# Fitting a minibinder to a 2'-5' RNA ligase family protein

This site asks a binder to satisfy several kinds of chemistry at once. Histidines and aromatic rings lie near exposed backbone that can accept or donate hydrogen bonds, while lysines and arginines add positive charge. The target is a 2'-5' RNA ligase family protein from Acetobacteraceae, and the binder has 73 residues. Every structure and binding effect here is a model's prediction, plausible perhaps, but never measured.

Target sequence: MSNAPLVLTVELEPQAQKWAQDLRTAHFPPARNIVPAHVTLFHALPFDSAPQVLDHIVTNRPAPGVRIEAPFSLGGGVAFRLSCPEIAVIRSGIAALFPSASLKPQDRAPWRPHLTVQNKVSAETASTLLATLRSAPRPEESHAAALRLWRYENGPWHPLARLAFDPPVPA

Starting binder: SPEEDLEDIFAKHGVDIDDFQAFVDKYGFPGGDIDDLRRFVRKFLEENYDFSDSQIDEIIEDAIDDLVDYFYA

Computed backbone of the complex, before any changes:
């Protein structure tokens, strides 16, 4: 049994998920594009915490909203800012399962959700994409289809679970 | 892992990753763009070490890719 930590992510609804994945396919170096497009909730949950986390997560509820906001520079890449207050509440509940010392500092810090579409390219290449994406259409009003739990791996992350939400509340 | 990669590059400059992790615990990372990340790390180095401004510039530029992976992977 691996002692590698767990990663917990959001999977977006199919249209936004495809949009994000297509951007990664076009702009992320192919050798580095080994995980699907995702929004990270936790980078490194304790290696043995899957039953506890999965028992806590309640997904028989309407899909929580996600707003996809302006893109920003990672220096060698581009990410989008997100606003997802309902998911932030879910995340806080999961964090509360653990003593503070059991979480890594990056997961204890205030959650700042983002969606990376490019990384590991030159600053010039990233700057060009950022300028393009600032004026390009994006699926601004979206929602989470599921939470995904993974075992961290240096290659592709190993999938452990997918917890799907019910459909969103109609507008 | 991003944490191990960051630890290696910090150690080359005499920077202890435990100090950085304590700093993140104390202040939290605000989740801004690359310039915000650079400012956060500069504050860390200034508060915890007696480096010159040019040494800090070198440490940040050496570590920036690993810092992005640490926070945005």
């Amino acid at each position: 049994m691996s002692n590698a930590p767990l990663v917990l992510t959001v999977e977006l609804e199919p249209q936004a998920q495809k949009w994000a994945q297509d951007l990664r396919t076009a702009h992320f170096p192919p050798a580095r594009n080994i995980v699907p497009a995702h929004v990270t909730l936790f980078h490194a949950l304790p290696f043995d915490s899957a039953p506890q986390v999965l028992d806590h997560i309640v997904t028989n509820r309407p899909a929580p909203g996600v707003r996809i906001e302006a893109p920003f520079s990672l220096g060698g890449g581009v990410a989008f800012r997100l606003s997802c207050p309902e998911i932030a509440v879910i995340r806080s509940g999961i964090a509360a399962l653990f003593p503070s010392a059991s979480l890594k500092p990056q997961d204890r810090a205030p959650w700042r959700p983002h969606l990376t579409v490019q990384n590991k390219v030159s600053a010039e290449t990233a700057s060009t994409l950022l300028a393009t994406l600032r004026s390009a259409p994006r699926p601004e009003e979206s929602h989470a289809a599921a939470l995904r739990l993974w075992r961290y791996e240096n290659g592709p992350w190993h999938p452990l679970a997918r917890l799907a939400f019910d459909p969103p509340v109609p507008a | 892992s991003p944490e191990e990669d960051l630890e290696d590059i910090f150690a080359k400059h005499g920077v202890d990753i435990d100090d950085f992790q304590a700093f993140v615990d104390k202040y939290g990372f605000p989740g801004g763009d690359i310039d915000d990340l650079r400012r956060f790390v500069r504050k860390f180095l200034e508060e915890n070490y007696d480096f010159s401004d040019s040494q800090i510039d070198e440490i940040i530029e050496d570590a920036i890719d690993d810092l992005v992976d640490y926070f945005y992977a």

The starting design is the current lead until a candidate improves on it, and each candidate is built from the lead of the moment.

## The strand edge and the charged rim

The first candidate changes the binder's I to V at position 34 and R to K at position 38, and predicted binding is essentially unchanged. In helix 3, V34 keeps the backbone hydrogen bond to target S73 and rests against target S73, L74 and G75, as isoleucine does. Position 38 has no lasting target contact with either residue. Neither edit is kept.

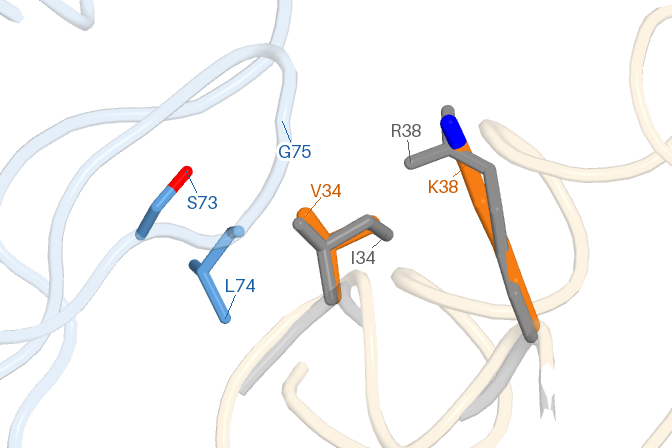
The I to V edit at 34 and R to K edit at 38, with target S73, L74 and G75; close-ups show old side chains in gray, new ones in orange and target residues in blue. Throughout, dashed lines are the polar contacts of just the one model drawn; some don't hold up in repeat predictions, and the text doesn't count them.

With Q to L at position 21 and D to K at position 33, predicted binding is sharply reduced. In the lead, binder Q21 lies against target P105 and binder D33 against target F72. The edited binder cannot be placed reliably. Reversing a charge near a basic surface may hurt, but the two edits cannot be separated.

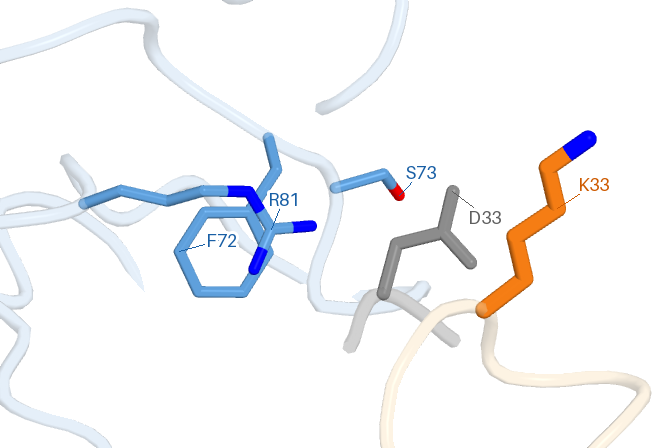
The D to K edit at 33, with target F72, S73 and R81.

Combining E to R at position 3 with Y to D at position 70 is computed to be very unfavorable. Binder E3 forms a salt bridge with target K104, and binder Y70 both touches and hydrogen-bonds to target Q106. The new binding mode is uncertain, though losing a charge pair and an aromatic surface together could explain the drop.

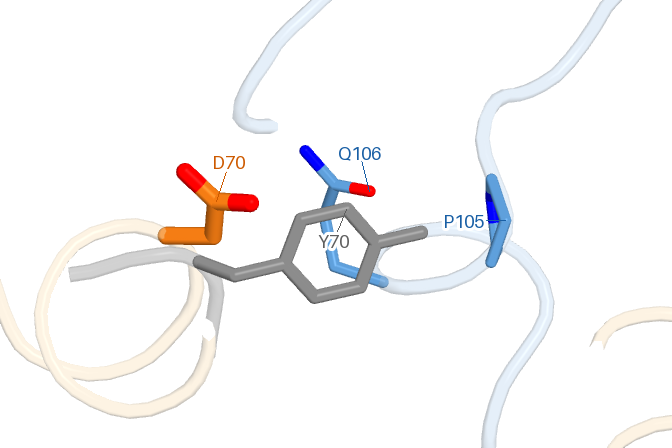
The Y to D edit at 70, with target P105 and Q106.

## The binder's tail and central loop

Next come D to L at position 33 and A to M at position 73, which greatly reduce predicted binding. The lead's terminal A73 hydrogen-bonds through its backbone to target T40. Methionine could in principle keep that bond, but no dependable complex emerges to show whether it does, or whether leucine still meets target F72.

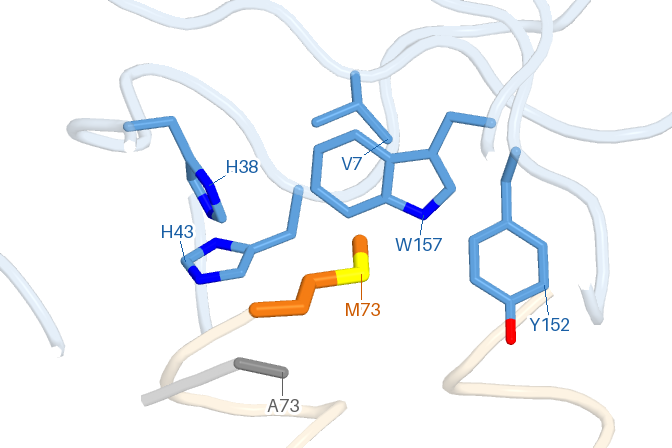
The A to M edit at 73, with target V7, H38, H43, Y152 and W157.

F to L at position 29, paired with G to L at position 31, is computed to be unfavorable. Both loop residues only graze target R112 in the lead, with binder F29 also brushing target A109 and P110. The candidate's placement is unclear. Such light contacts explain little, although replacing glycine may restrict the loop's shape.

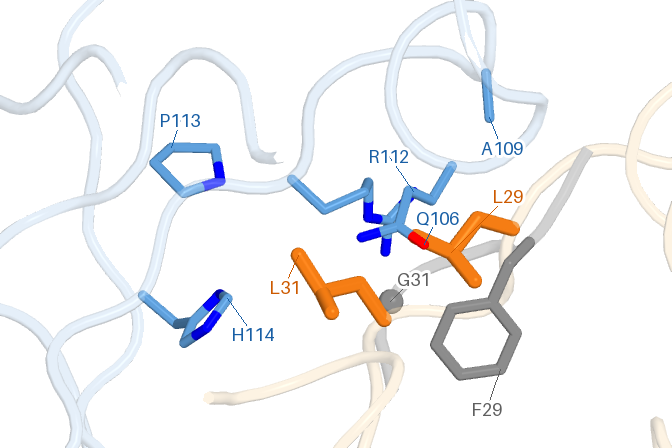
The F to L edit at 29 and G to L edit at 31, with target Q106, A109, R112, P113 and H114.

For K to E at position 12 and A to Y at position 73, predicted binding is greatly improved. Position 12 makes no steady target contact before or after. Binder Y73 keeps the backbone bond to target T40, adds hydrogen bonds with target H43, and nestles against target H43, Y152 and W157. Binder Y72 loses its backbone bond to target T116. The added aromatic contact probably helps, though the charge change may contribute. Both edits enter the current lead.

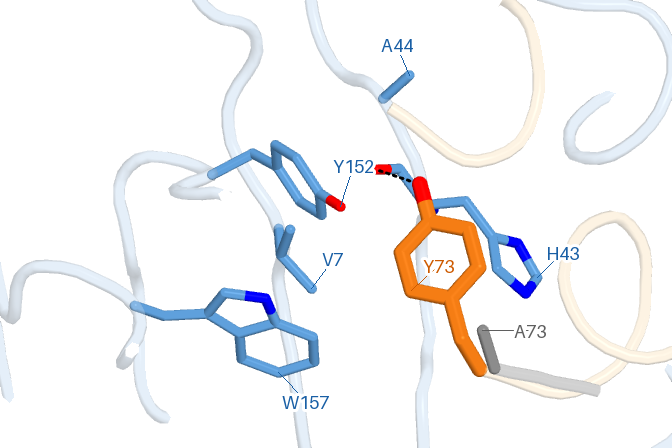
The A to Y edit at 73, with target V7, H43, A44, Y152 and W157.

D to Y at position 33 with Y to L at position 73 leaves predicted binding much reduced, and the model finds no convincing arrangement. Leucine lacks the ring and hydroxyl that binder Y73 presents to target H43 and its neighbors. However, the binder also loses D33, beside target F72, so the cause is ambiguous.

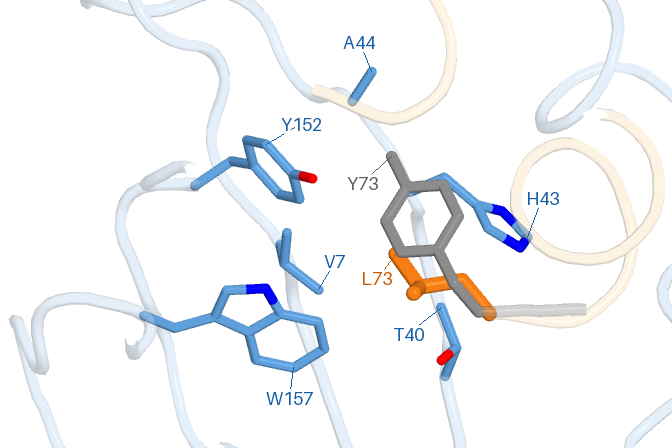
The Y to L edit at 73, with target V7, T40, H43, A44, Y152 and W157.

The pair Q to G at position 21 and Y to P at position 73 is computed to be highly favorable. Binder G21 retains only a faint contact with target P105. Binder P73 gives up target Y152 and W157, sits against target T40 and H43, and makes backbone hydrogen bonds to target T40 and H114.

The rest of the interface shifts too. Binder P2 meets target H43, while target R112 gains contact with binder F29 and a bond to the backbone of binder F71. Lost are binder D25's contact with target P105 and the hydrogen bonds from binder P30 to target R112 and binder Y70 to target Q106. Proline may hold the tail in a useful shape, but its effect is not isolated. This candidate becomes the current lead.

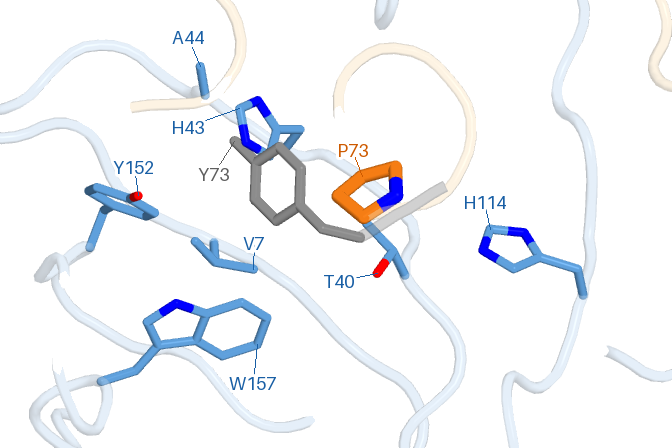
The Y to P edit at 73, with target V7, T40, H43, A44, H114, Y152 and W157.

## The amino terminus and the proline-rich surface

Predicted binding is strongly reduced by S to I at position 1 with G to Y at position 31. Binder I1 keeps serine's contacts with target Y152 and N154, adding contact with target P5 and a backbone bond to Y152. Binder Y31 leans on target R112, which glycine only skims. Binder E3, G32 and Y70 also gain interactions. However, binder P2 leaves target H43, and binder F71 loses both its backbone bond and its packing with target R112. Those losses may outweigh the gains.

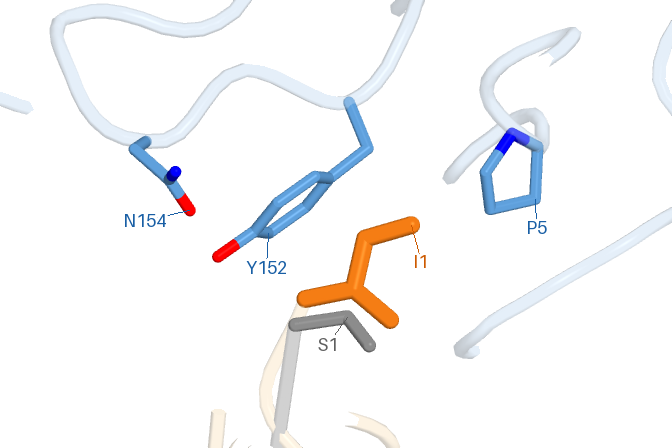
The S to I edit at 1, with target P5, Y152 and N154.

E to T at position 3 plus D to W at position 33 is computed to be highly unfavorable. In the current lead, binder E3 hydrogen-bonds to target H43 and Q106. Threonine may be too short to do so, and tryptophan may crowd target F72, but the complex is too uncertain to tell.

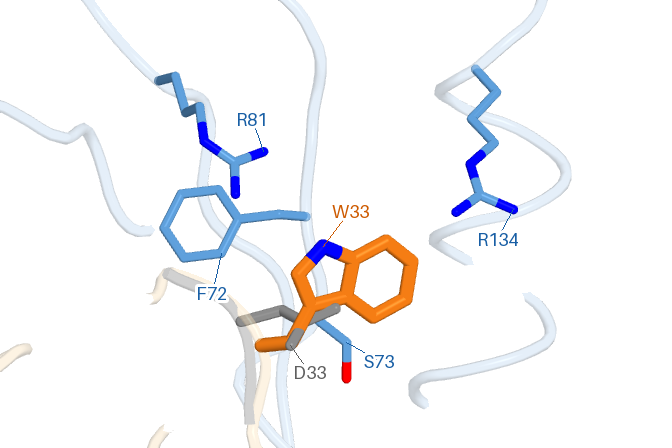
The D to W edit at 33, with target F72, S73, R81 and R134.

With V to I at position 24 and G to P at position 28, predicted binding is improved. In helix 2, binder I24 maintains valine's contact with target P105. Binder P28 settles against target P110, which glycine scarcely reaches, and binder E3 gains packing with target H43. Extra nonpolar surface against the target's prolines, and perhaps a stiffer loop, could account for the gain. The current lead takes both edits.

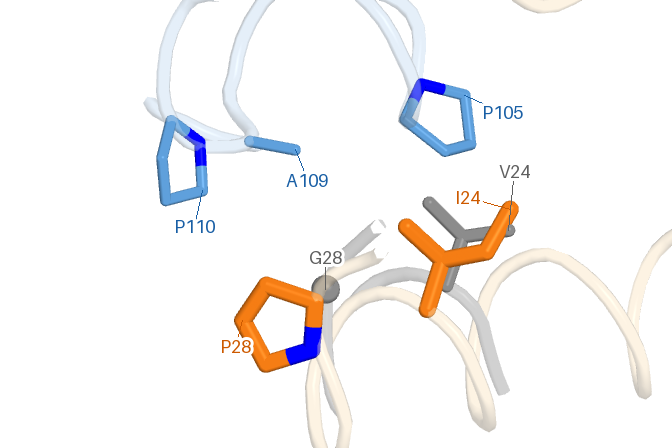
The V to I edit at 24 and G to P edit at 28, with target P105, A109 and P110.

Changing E to R at position 3 and P to Y at position 30 reduces predicted binding substantially, leaving no trustworthy pose. Binder E3 bonds to target H43 and Q106 beside target K104, where another positive charge is probably unwelcome. Binder P30 hardly contacts target R112, but may shape the loop.

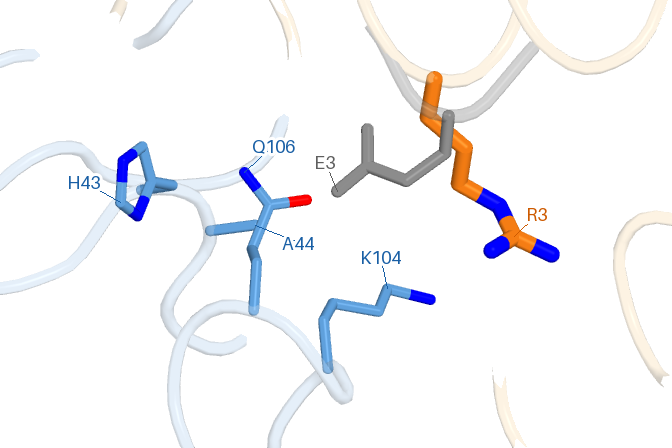
The E to R edit at 3, with target H43, A44, K104 and Q106.

## Helix 4 and the patch around target L74

F to Y at position 71 with Y to T at position 72 is computed to be very unfavorable. Binder F71 packs and hydrogen-bonds with target R112, while binder Y72 lies against target F72, L74 and H114. The new geometry is unresolved, but threonine probably cannot cover the surface that tyrosine does.

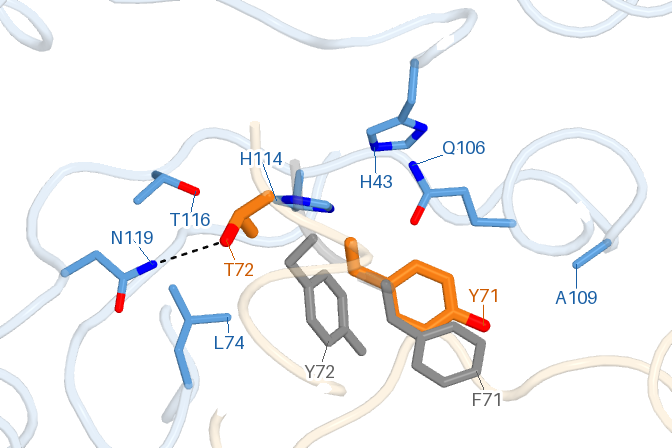
The F to Y edit at 71 and Y to T edit at 72, with target H43, L74, Q106, A109, H114, T116 and N119.

After I to N at position 34 and V to E at position 68, predicted binding is far weaker, with no reliable docking. Both original side chains touch target L74. Polar replacements would plausibly pay to shed water against this nonpolar residue.

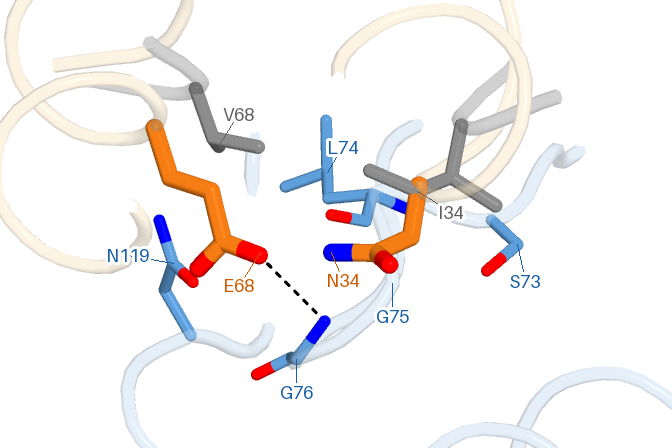
The I to N edit at 34 and V to E edit at 68, with target S73, L74, G75, G76 and N119.

I to V at position 34 alongside F to K at position 71 reduces predicted binding. Binder V34 again preserves isoleucine's contacts. Binder K71 loses phenylalanine's interactions with target R112 and only grazes target H114, while binder F29 trades its packing with R112 for a backbone bond. Since valine appeared harmless earlier, lysine is the likelier cause.

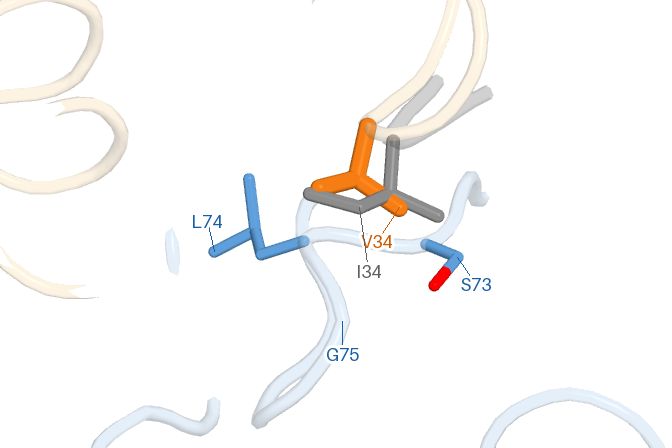
The I to V edit at 34, with target S73, L74 and G75.

## What this target favors

The best design carries E12, G21, I24, P28 and P73. Its modelled interface is confident, and its predicted binding is greatly improved over the start.

Final binder: SPEEDLEDIFAEHGVDIDDFGAFIDKYPFPGGDIDDLRRFVRKFLEENYDFSDSQIDEIIEDAIDDLVDYFYP

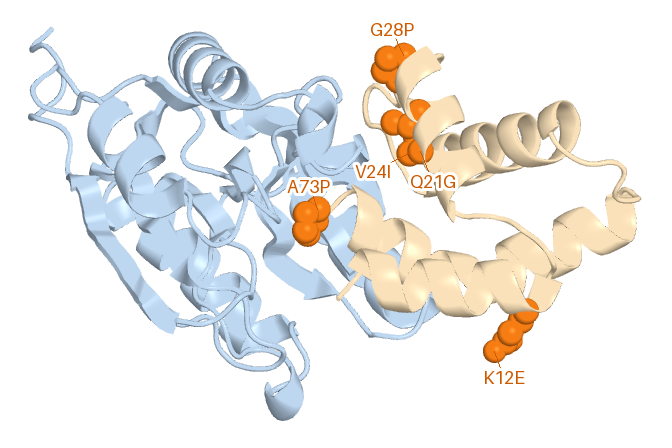
The whole final complex, with the target pale blue, the binder pale orange, and side chains that differ from the start as orange spheres.

The predictions favor nonpolar binder residues at 34 and 68 around target L74, and at 24 and 28 against target P105 and P110. They favor aromatic rings at binder 70, 71 and 72, meeting target Q106, R112 and the F72, L74 and H114 cluster respectively. At binder 73, tyrosine and proline both appear in improvements, with proline's backbone bonding to target T40 and H114 in the best design.

Acidic residues complement the rim: binder E3 lies by target H43, K104 and Q106, while binder D25 and D69 pair with target R108 and K120. Every candidate replacing binder E3, D33 or G31 fares worse, although always with a second edit present. The predictions therefore favor retaining these residues, and avoiding positive charge at binder 3 or 71, polar groups against target L74, and added bulk that draws binder F71 away from target R112.